# Substitutions in a minibinder against 3-dehydroquinate dehydratase

The target is a bacterial 3-dehydroquinate dehydratase.

Target sequence: MAGKKKVLVLNGPNLNLLGKRQPEIYGHLSLEQINKQIRALAKELGVNVEIRQSNNEGELVTWIQEAPKQFRAIVINPAAYTHSSVALRDAITAAGLPTIEVHISNIYRREEFRKHSYIAGAAVGQIAGFGVQSYLLGLRAAAELL

Starting binder sequence: ESEIKVKKKGKLKGSDYEVLEVSLEKKKINGEDQYVLHVEYDDKGKKEELYIFFKDKEELKKLAEKELGVPL

The two are predicted to dock like this:
């Protein structure tokens, strides 16, 4: 049996406020409650995960750059940086890890600027509109790519 | 552009969500071919939508069948 592989789960700005803001769009679960489900699934799948959140674009960029040292794949919810961050896109491309972009909400039914993802060009796939299950499906997809 | 639609009732795997419609199509997004799985499902009387985009068709089909219970 191959040894366990490690997946980095990244959460962009304002995701630390999940469960408090706009629950009709993002649901009622806190990020910590979502992370508990992600960790439980990781255990079921036999993969290791590390989960991080930052409001700082530069910190996310650096984490992505460093990810190949420890991780074999990335699952990222870039939040608002989805629609603006060439820096995250370039970091993902440079890191060379298979990357799954995830969104809790269906970004394709919101404002026009939210319909465009800078991350999608660098990611191998995107999952949107499945609530917390977007993260879980993202982790399952990432695990299949290891 | 190919399209697959599944209109039979059934649940998304591991949930109480009833599948209403599933389609798979190839789209060009930012100059690259991607495969788009679109699932309409019912959540306690409310119609919801799930979008999955993958560059690799076979990985998307595998994900759909294995993890959603939606054969393509």
């Amino acid at each position: 049996m191959a040894g366990k592989k490690k997946v980095l789960v990244l959460n962009g700005p304002n995701l630390n406020l999940l469960g408090k803001r706009q629950p009709e769009i993002y649901g009622h679960l806190s990020l910590e409650q979502i992370n508990k489900q992600i960790r439980a699934l990781a255990k079921e799948l036999g993969v290791n995960v590390e989960i991080r959140q930052s409001n700082n674009e530069g910190e996310l960029v650096t984490w992505i750059q460093e990810a190949p040292k420890q991780f074999r794949a990335i699952v990222i919810n870039p939040a608002a940086y989805t629609h603006s961050s060439v820096a995250l896109r370039d970091a993902i491309t440079a890191a060379g890890l298979p990357t799954i972009e995830v969104h809790i909400s269906n970004i394709y039914r919101r404002e026009e600027f939210r319909k465009h993802s800078y991350i999608a060009g660098a990611a191998v796939g995107q999952i949107a509109g499945f609530g917390v299950q977007s993260y879980l499906l993202g982790l399952r997809a990432a695990a299949e790519l290891l | 552009e190919s399209e697959i639609k599944v209109k039979k009732k059934g649940k998304l795997k591991g949930s109480d969500y009833e599948v209403l419609e599933v389609s798979l199509e190839k789209k060009k997004i930012n100059g690259e071919d991607q495969y788009v799985l679109h699932v309409e499902y019912d959540d306690k009387g409310k119609k919801e939508e799930l979008y999955i985009f993958f560059k690799d068709k076979e990985e998307l089909k595998k994900l759909a069948e294995k993890e959603l219970g939606v054969p393509l």

All structures and binding effects here are computed and await experimental testing.

## Lysine 55 to isoleucine, glutamate 67 to phenylalanine

These substitutions are a predicted loss for binding relative to the starting binder, our first template. In the template, loop residue Lys55 hydrogen-bonds to the target backbone at Gly121 and Val124, and helical Glu67 forms a salt bridge with target Arg140. The mutant cannot be placed reliably, perhaps because hydrophobic side chains cannot replace polar links.

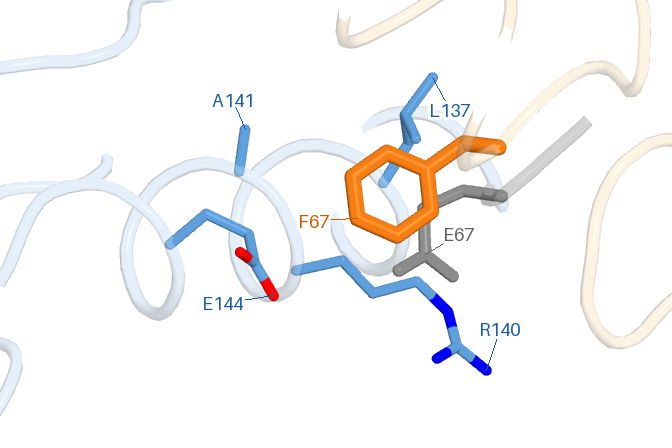
Glutamate 67 to phenylalanine, with the old side chain gray, the new one orange, and target Leu137, Arg140 and Glu144 blue. The close-ups each come from a single predicted structure, whose polar contacts are dashed; the text follows the consensus of the predictions, so the two can differ.

## Leucine 12 to tyrosine, lysine 66 to alanine

The binder bearing this pair is predicted to engage the target less tightly than the template does. Loop residue Leu12 originally touches target Phe130, while helical Lys66 pairs with target Glu144. No dependable complex emerges; either tyrosine's bulk or the missing charge could be responsible.

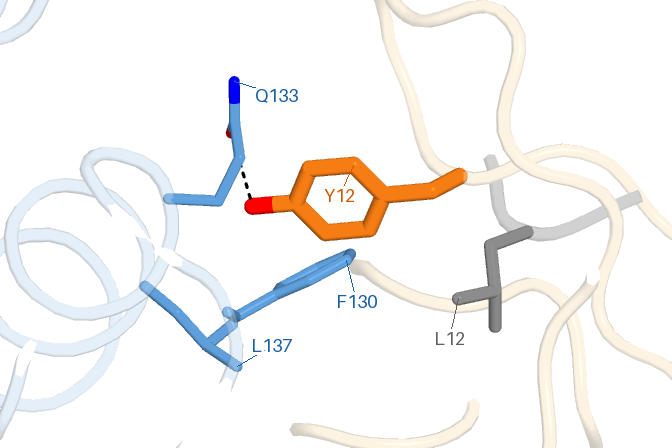
Leucine 12 to tyrosine, near target Phe130, Gln133 and Leu137.

## Isoleucine 52 to phenylalanine, phenylalanine 54 to glutamine, lysine 55 to tryptophan

With these substitutions in place, predicted binding falls sharply. On the template's fourth strand, which pairs with a target strand, Ile52 meets target Ile127 and Leu137, and Phe54 meets target Ile100 and Gly125. The mutant's position is uncertain, but a polar amide flanked by new, bulky rings probably suits this hydrophobic patch poorly.

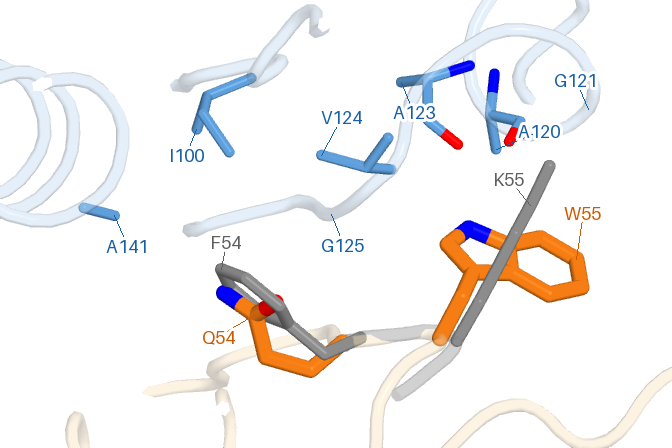
Lysine 55 to tryptophan and phenylalanine 54 to glutamine, overlaid on the template's pose near target Ile100, Val124 and Gly125.

## Leucine 50 to serine, isoleucine 52 to tyrosine

According to the prediction, this pair makes the binder much worse at holding the target. Leu50, also on the fourth strand, normally rests against target Phe130. Serine offers little nonpolar surface, and tyrosine may crowd target Ile127, though there is no trustworthy model of the complex to confirm either explanation.

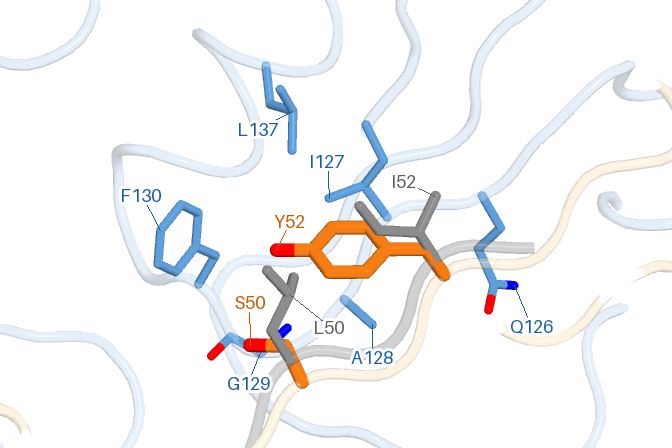
Leucine 50 to serine and isoleucine 52 to tyrosine, overlaid on the template's pose near target Ile127, Phe130 and Leu137.

## Phenylalanine 53 to tyrosine, glutamate 59 to leucine

The expected result is a loss in affinity. On the fourth strand, Tyr53 keeps the backbone hydrogen bond to target Gln126 but loses phenylalanine's packing against target Tyr108. Helical Leu59 reaches target Glu144 and Leu145, while binder Leu63 leaves target Leu137. Added contacts thus need not improve a design, and neither substitution can be blamed alone.

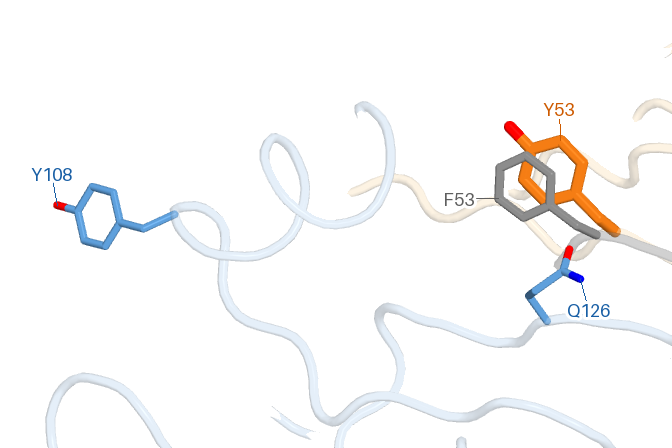
Phenylalanine 53 to tyrosine, beside target Tyr108 and Gln126.

## Asparagine 30 to aspartate, leucine 50 to phenylalanine

This pair is a predicted gain for binding. Where Leu50 met only Phe130 on the target, Phe50 also reaches Gly129 and Leu137, suggesting that the ring fills this surface better. Loop residue Asp30 grazes target Arg89 and Ser117, where asparagine had no lasting contact, so charge attraction may contribute. The mutant becomes the template.

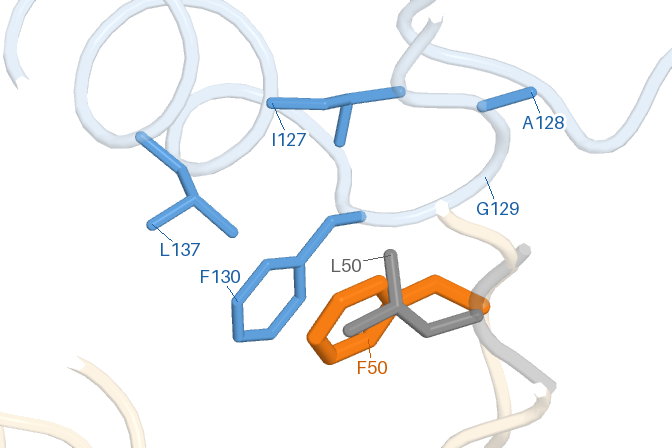
Leucine 50 to phenylalanine, near target Gly129, Phe130 and Leu137.

## Glutamate 49 to arginine, phenylalanine 54 to leucine, glutamate 59 to proline

The binder bearing these substitutions is predicted to grip far less tightly than the template. Arginine turns strand residue Glu49, a salt-bridge partner of target Arg109, into a like charge. Leucine shrinks the side chain facing target Ile100, and proline may disturb the binder's helix. Without a reliable bound structure, all three remain suspects.

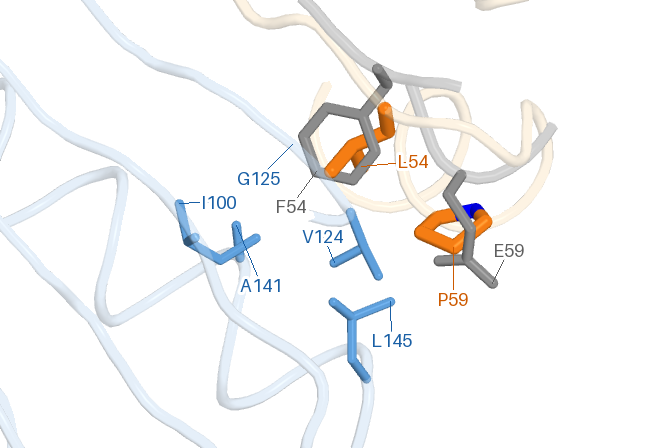
Phenylalanine 54 to leucine and glutamate 59 to proline, near target Ile100, Gly125 and Leu145.

## Glutamine 34 to arginine, tyrosine 51 to glutamine

With this pair in place, computed binding rises. Gln51 preserves the fourth strand's backbone hydrogen bond to target Ala128 and lies against target Tyr108, whereas tyrosine lay against Asn106. On the third strand, Arg34 merely trades a glancing contact with target Ala120 for one with Gly121. The slimmer glutamine may help the strand settle, although the contacts do not clearly explain the gain. Both substitutions join the template.

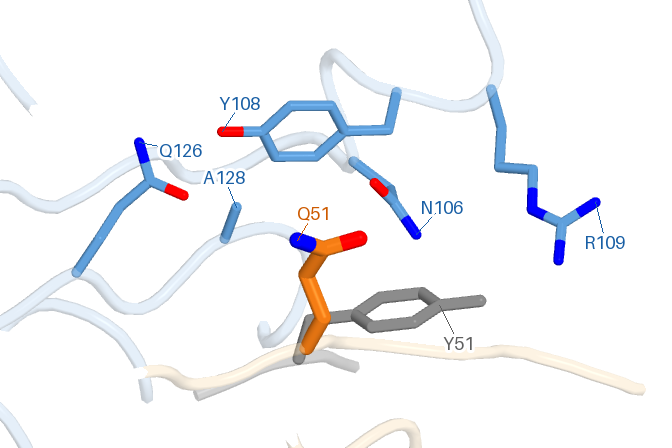
Tyrosine 51 to glutamine, near target Asn106, Tyr108 and Ala128.

## Lysine 55 to isoleucine, leucine 68 to proline

The prediction makes this mutant far worse at holding the target. Template Lys55 lies along target Val124, and helical Leu68 covers target Phe130 and Leu137. The mutant finds no convincing placement. Proline could cost both packing and helical structure, but Ile55 also appeared in an earlier unfavorable pair.

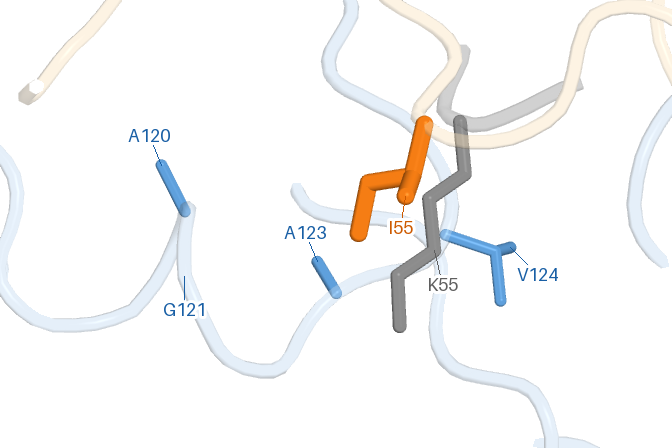
Lysine 55 to isoleucine, near target Gly121, Ala123 and Val124.

## Isoleucine 52 to methionine, leucine 63 to proline

A large loss in affinity is expected here. In the template, Ile52 contacts target Ile127, and Leu63 contacts target Leu137 and Ala141. Proline lacks the backbone amide hydrogen that a helix relies on, so distortion at binder position 63 is plausible. The bound arrangement is unresolved, however, as is methionine's share.

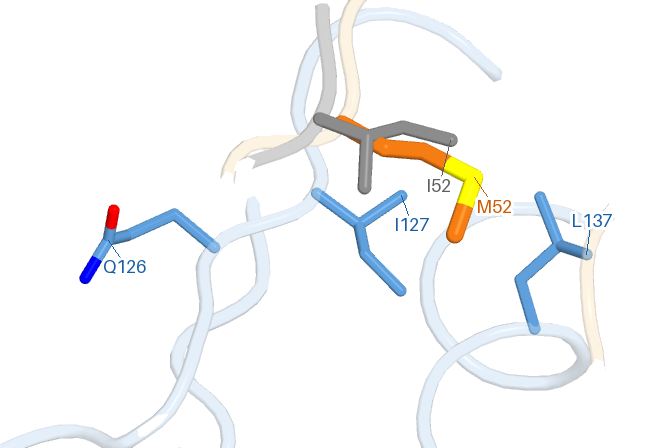
Isoleucine 52 to methionine, near target Gln126, Ile127 and Leu137.

## Glutamate 49 to proline, phenylalanine 50 to methionine, lysine 55 to glutamate

Together these are a large predicted loss for binding. Pro49 still touches target Arg109 but cannot form the salt bridge, and proline generally fits strands poorly. Met50 retains contact with target Gly129 and Phe130, as Glu55 does with target Val124. Position 49 is therefore a likely contributor, though binder Tyr17 and Leu68 also lose hydrophobic contacts.

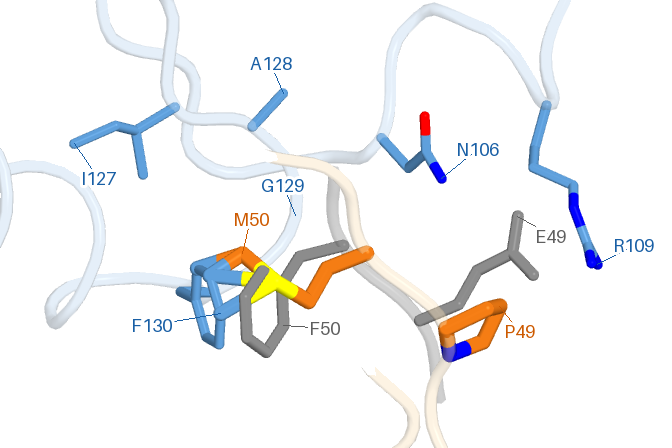
Phenylalanine 50 to methionine and glutamate 49 to proline, near target Arg109, Gly129 and Phe130.

## Isoleucine 52 to tryptophan, phenylalanine 53 to leucine, leucine 68 to tryptophan

This mutant is predicted to engage the target much less tightly than the template does. The tryptophans may be too large for the sites at target Ile127 and Leu137, while leucine removes the ring lying against target Ala120, Gly125 and Gln126. The modelled complex is too uncertain to distinguish these effects.

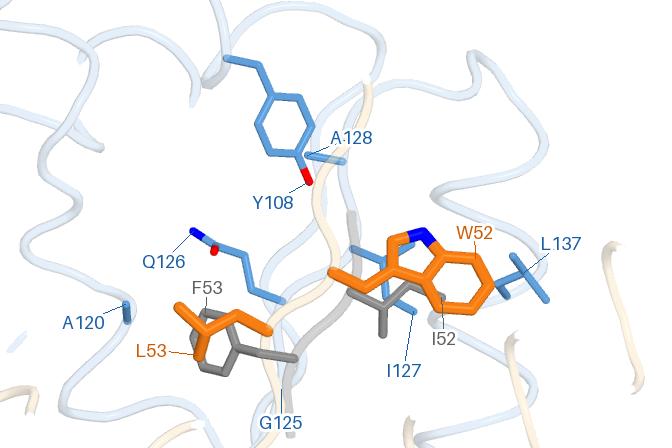
Phenylalanine 53 to leucine and isoleucine 52 to tryptophan, near target Ala120, Gln126 and Ile127.

## Glutamine 51 to glutamate, lysine 66 to methionine

With these substitutions in place, modelled binding drops steeply. Glu51 keeps the backbone bond to target Ala128 but loses glutamine's contact with target Tyr108. Met66 touches target Glu144 without lysine's salt bridge. Both changes make the binder more negative, which may matter more than their modest changes in shape.

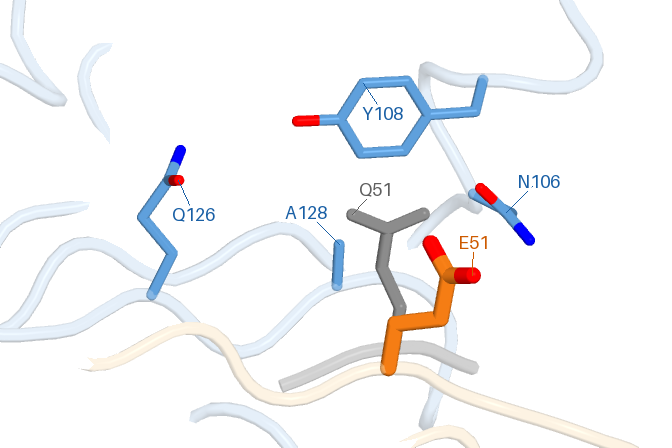
Glutamine 51 to glutamate, near target Asn106, Tyr108 and Ala128.

## Isoleucine 29 to leucine, tyrosine 41 to alanine, phenylalanine 53 to tyrosine

According to the prediction, this set weakens the binder's hold. On the second strand, Leu29 preserves contact with target Ala120, but on the third, Ala41 cannot reach target Phe130 as tyrosine did. Tyr53 also gives up contact with target Gly125. Lost aromatic packing is a reasonable explanation, although both mutants containing Tyr53 fare worse than their templates.

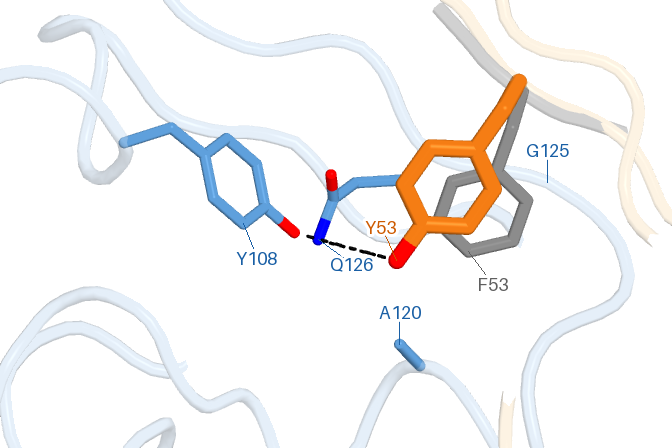
Phenylalanine 53 to tyrosine, near target Ala120, Gly125 and Gln126.

## Lysine 27 to leucine, glutamine 51 to phenylalanine, phenylalanine 54 to leucine

The calculation points to a large loss in affinity. Phe54 sits against target Ile100, Gly125 and Ala141, whereas Leu54 only brushes Val124 and Gly125, probably leaving a hydrophobic site underfilled. Phe51 shifts from target Tyr108 to Asn106, and second-strand Leu27 loses lysine's faint contact with Tyr108.

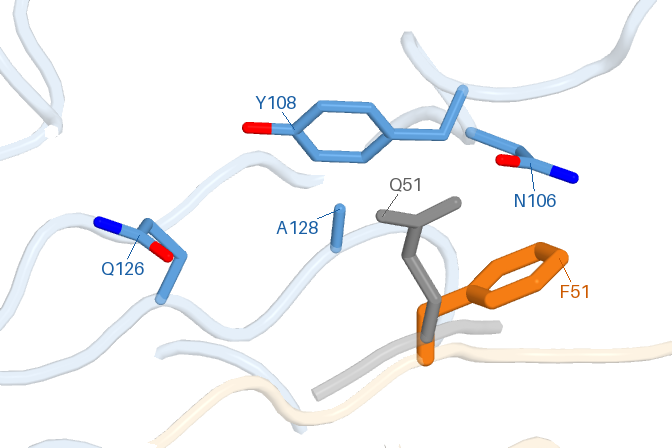
Glutamine 51 to phenylalanine, near target Asn106, Tyr108 and Ala128.

## Serine 15 to threonine, phenylalanine 53 to glutamine, glutamate 59 to isoleucine

This combination is a large predicted gain for binding. Gln53 keeps the backbone bond to target Gln126 and adds hydrogen bonds to target Tyr108 and Gln126, which phenylalanine's side chain cannot make. Helical Ile59 meets target Leu145, where glutamate had no stable contact. Loop position 15 stays out of the interface before and after.

Better polar pairing and added hydrophobic packing may both contribute, apparently outweighing the loss of the salt bridge between binder Lys66 and target Glu144. All three substitutions enter the template.

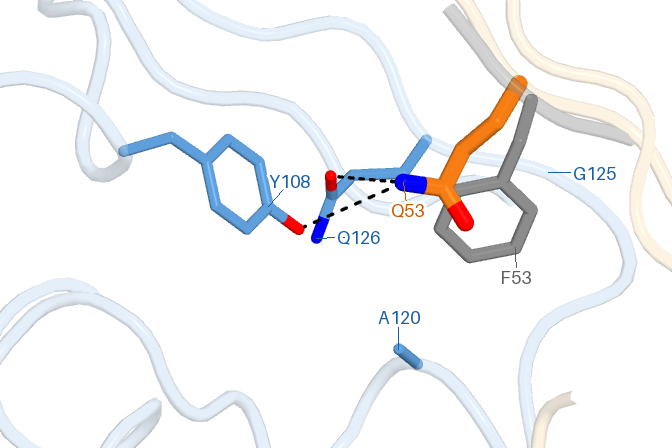
Phenylalanine 53 to glutamine, beside target Tyr108 and Gln126.

## Glutamate 67 to glutamine, leucine 68 to tyrosine

The binder bearing this pair is predicted to hold far less tightly than the template. Gln67 replaces the salt bridge to target Arg140 with a hydrogen bond. Tyr68 keeps leucine's contact with target Leu137, adds one with Phe130 and hydrogen-bonds to Gln133. These additions may fail to repay the lost charge pair, or the larger ring may carry its own cost.

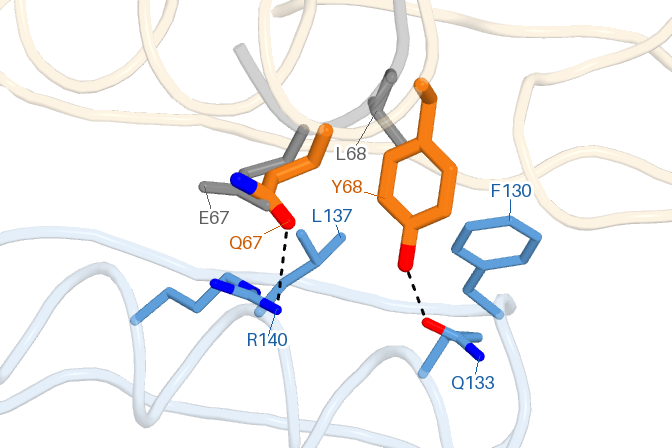
Glutamate 67 to glutamine and leucine 68 to tyrosine, near target Phe130, Gln133, Leu137 and Arg140.

## The resulting binder and the target's preferences

The best design is the template formed by adding Thr15, Gln53 and Ile59 to the previously retained Asp30, Phe50, Arg34 and Gln51. Its predicted binding is far better than that of the starting binder, and its interface is modelled with confidence.

Final binder sequence: ESEIKVKKKGKLKGTDYEVLEVSLEKKKIDGEDRYVLHVEYDDKGKKEEFQIQFKDKEILKKLAEKELGVPL

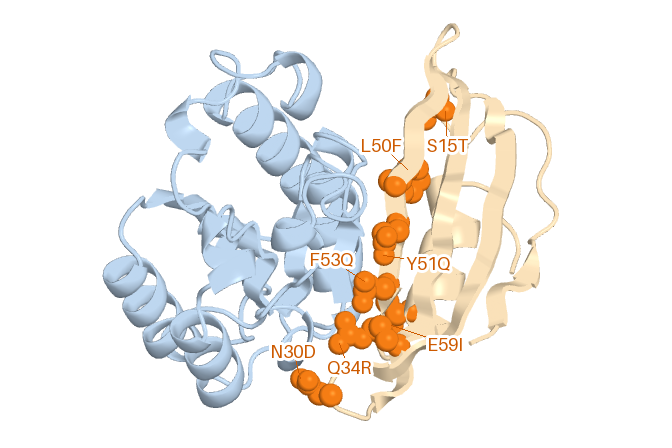
The final complex, with the target pale blue, the binder pale orange and the substituted side chains as orange spheres.

The predictions favor a binder strand and adjoining loop whose backbone pairs with target Ala128, Gln126 and Val124 through positions 51, 53 and 55. Side chains along this strand alternate in character. Hydrophobic Phe50, Ile52 and Phe54 cover target Phe130, Ile127 and Ile100, respectively, while neutral, polar glutamines at 51 and 53 face target Tyr108.

Around the strand, the favored design places Leu12, Tyr17 and Tyr41 against target Phe130, and aliphatic Ile59, Leu63 and Leu68 along the target helix bearing Leu137, Ala141 and Leu145. Complementary charges complete the interface: binder Asp30, Glu49, Lys62 and Glu67 pair with target Arg89, Arg109, Glu144 and Arg140, respectively. Binder Arg34 adds hydrogen bonds to the target backbone.

The predictions disfavor proline in the binder's interface strand or helix, aromatic residues at 52, smaller side chains at 54, replacement of Lys55 or Leu68, and removal of the negative charge at 49 or 67. Because every mutant combines substitutions, each of these preferences remains an inference.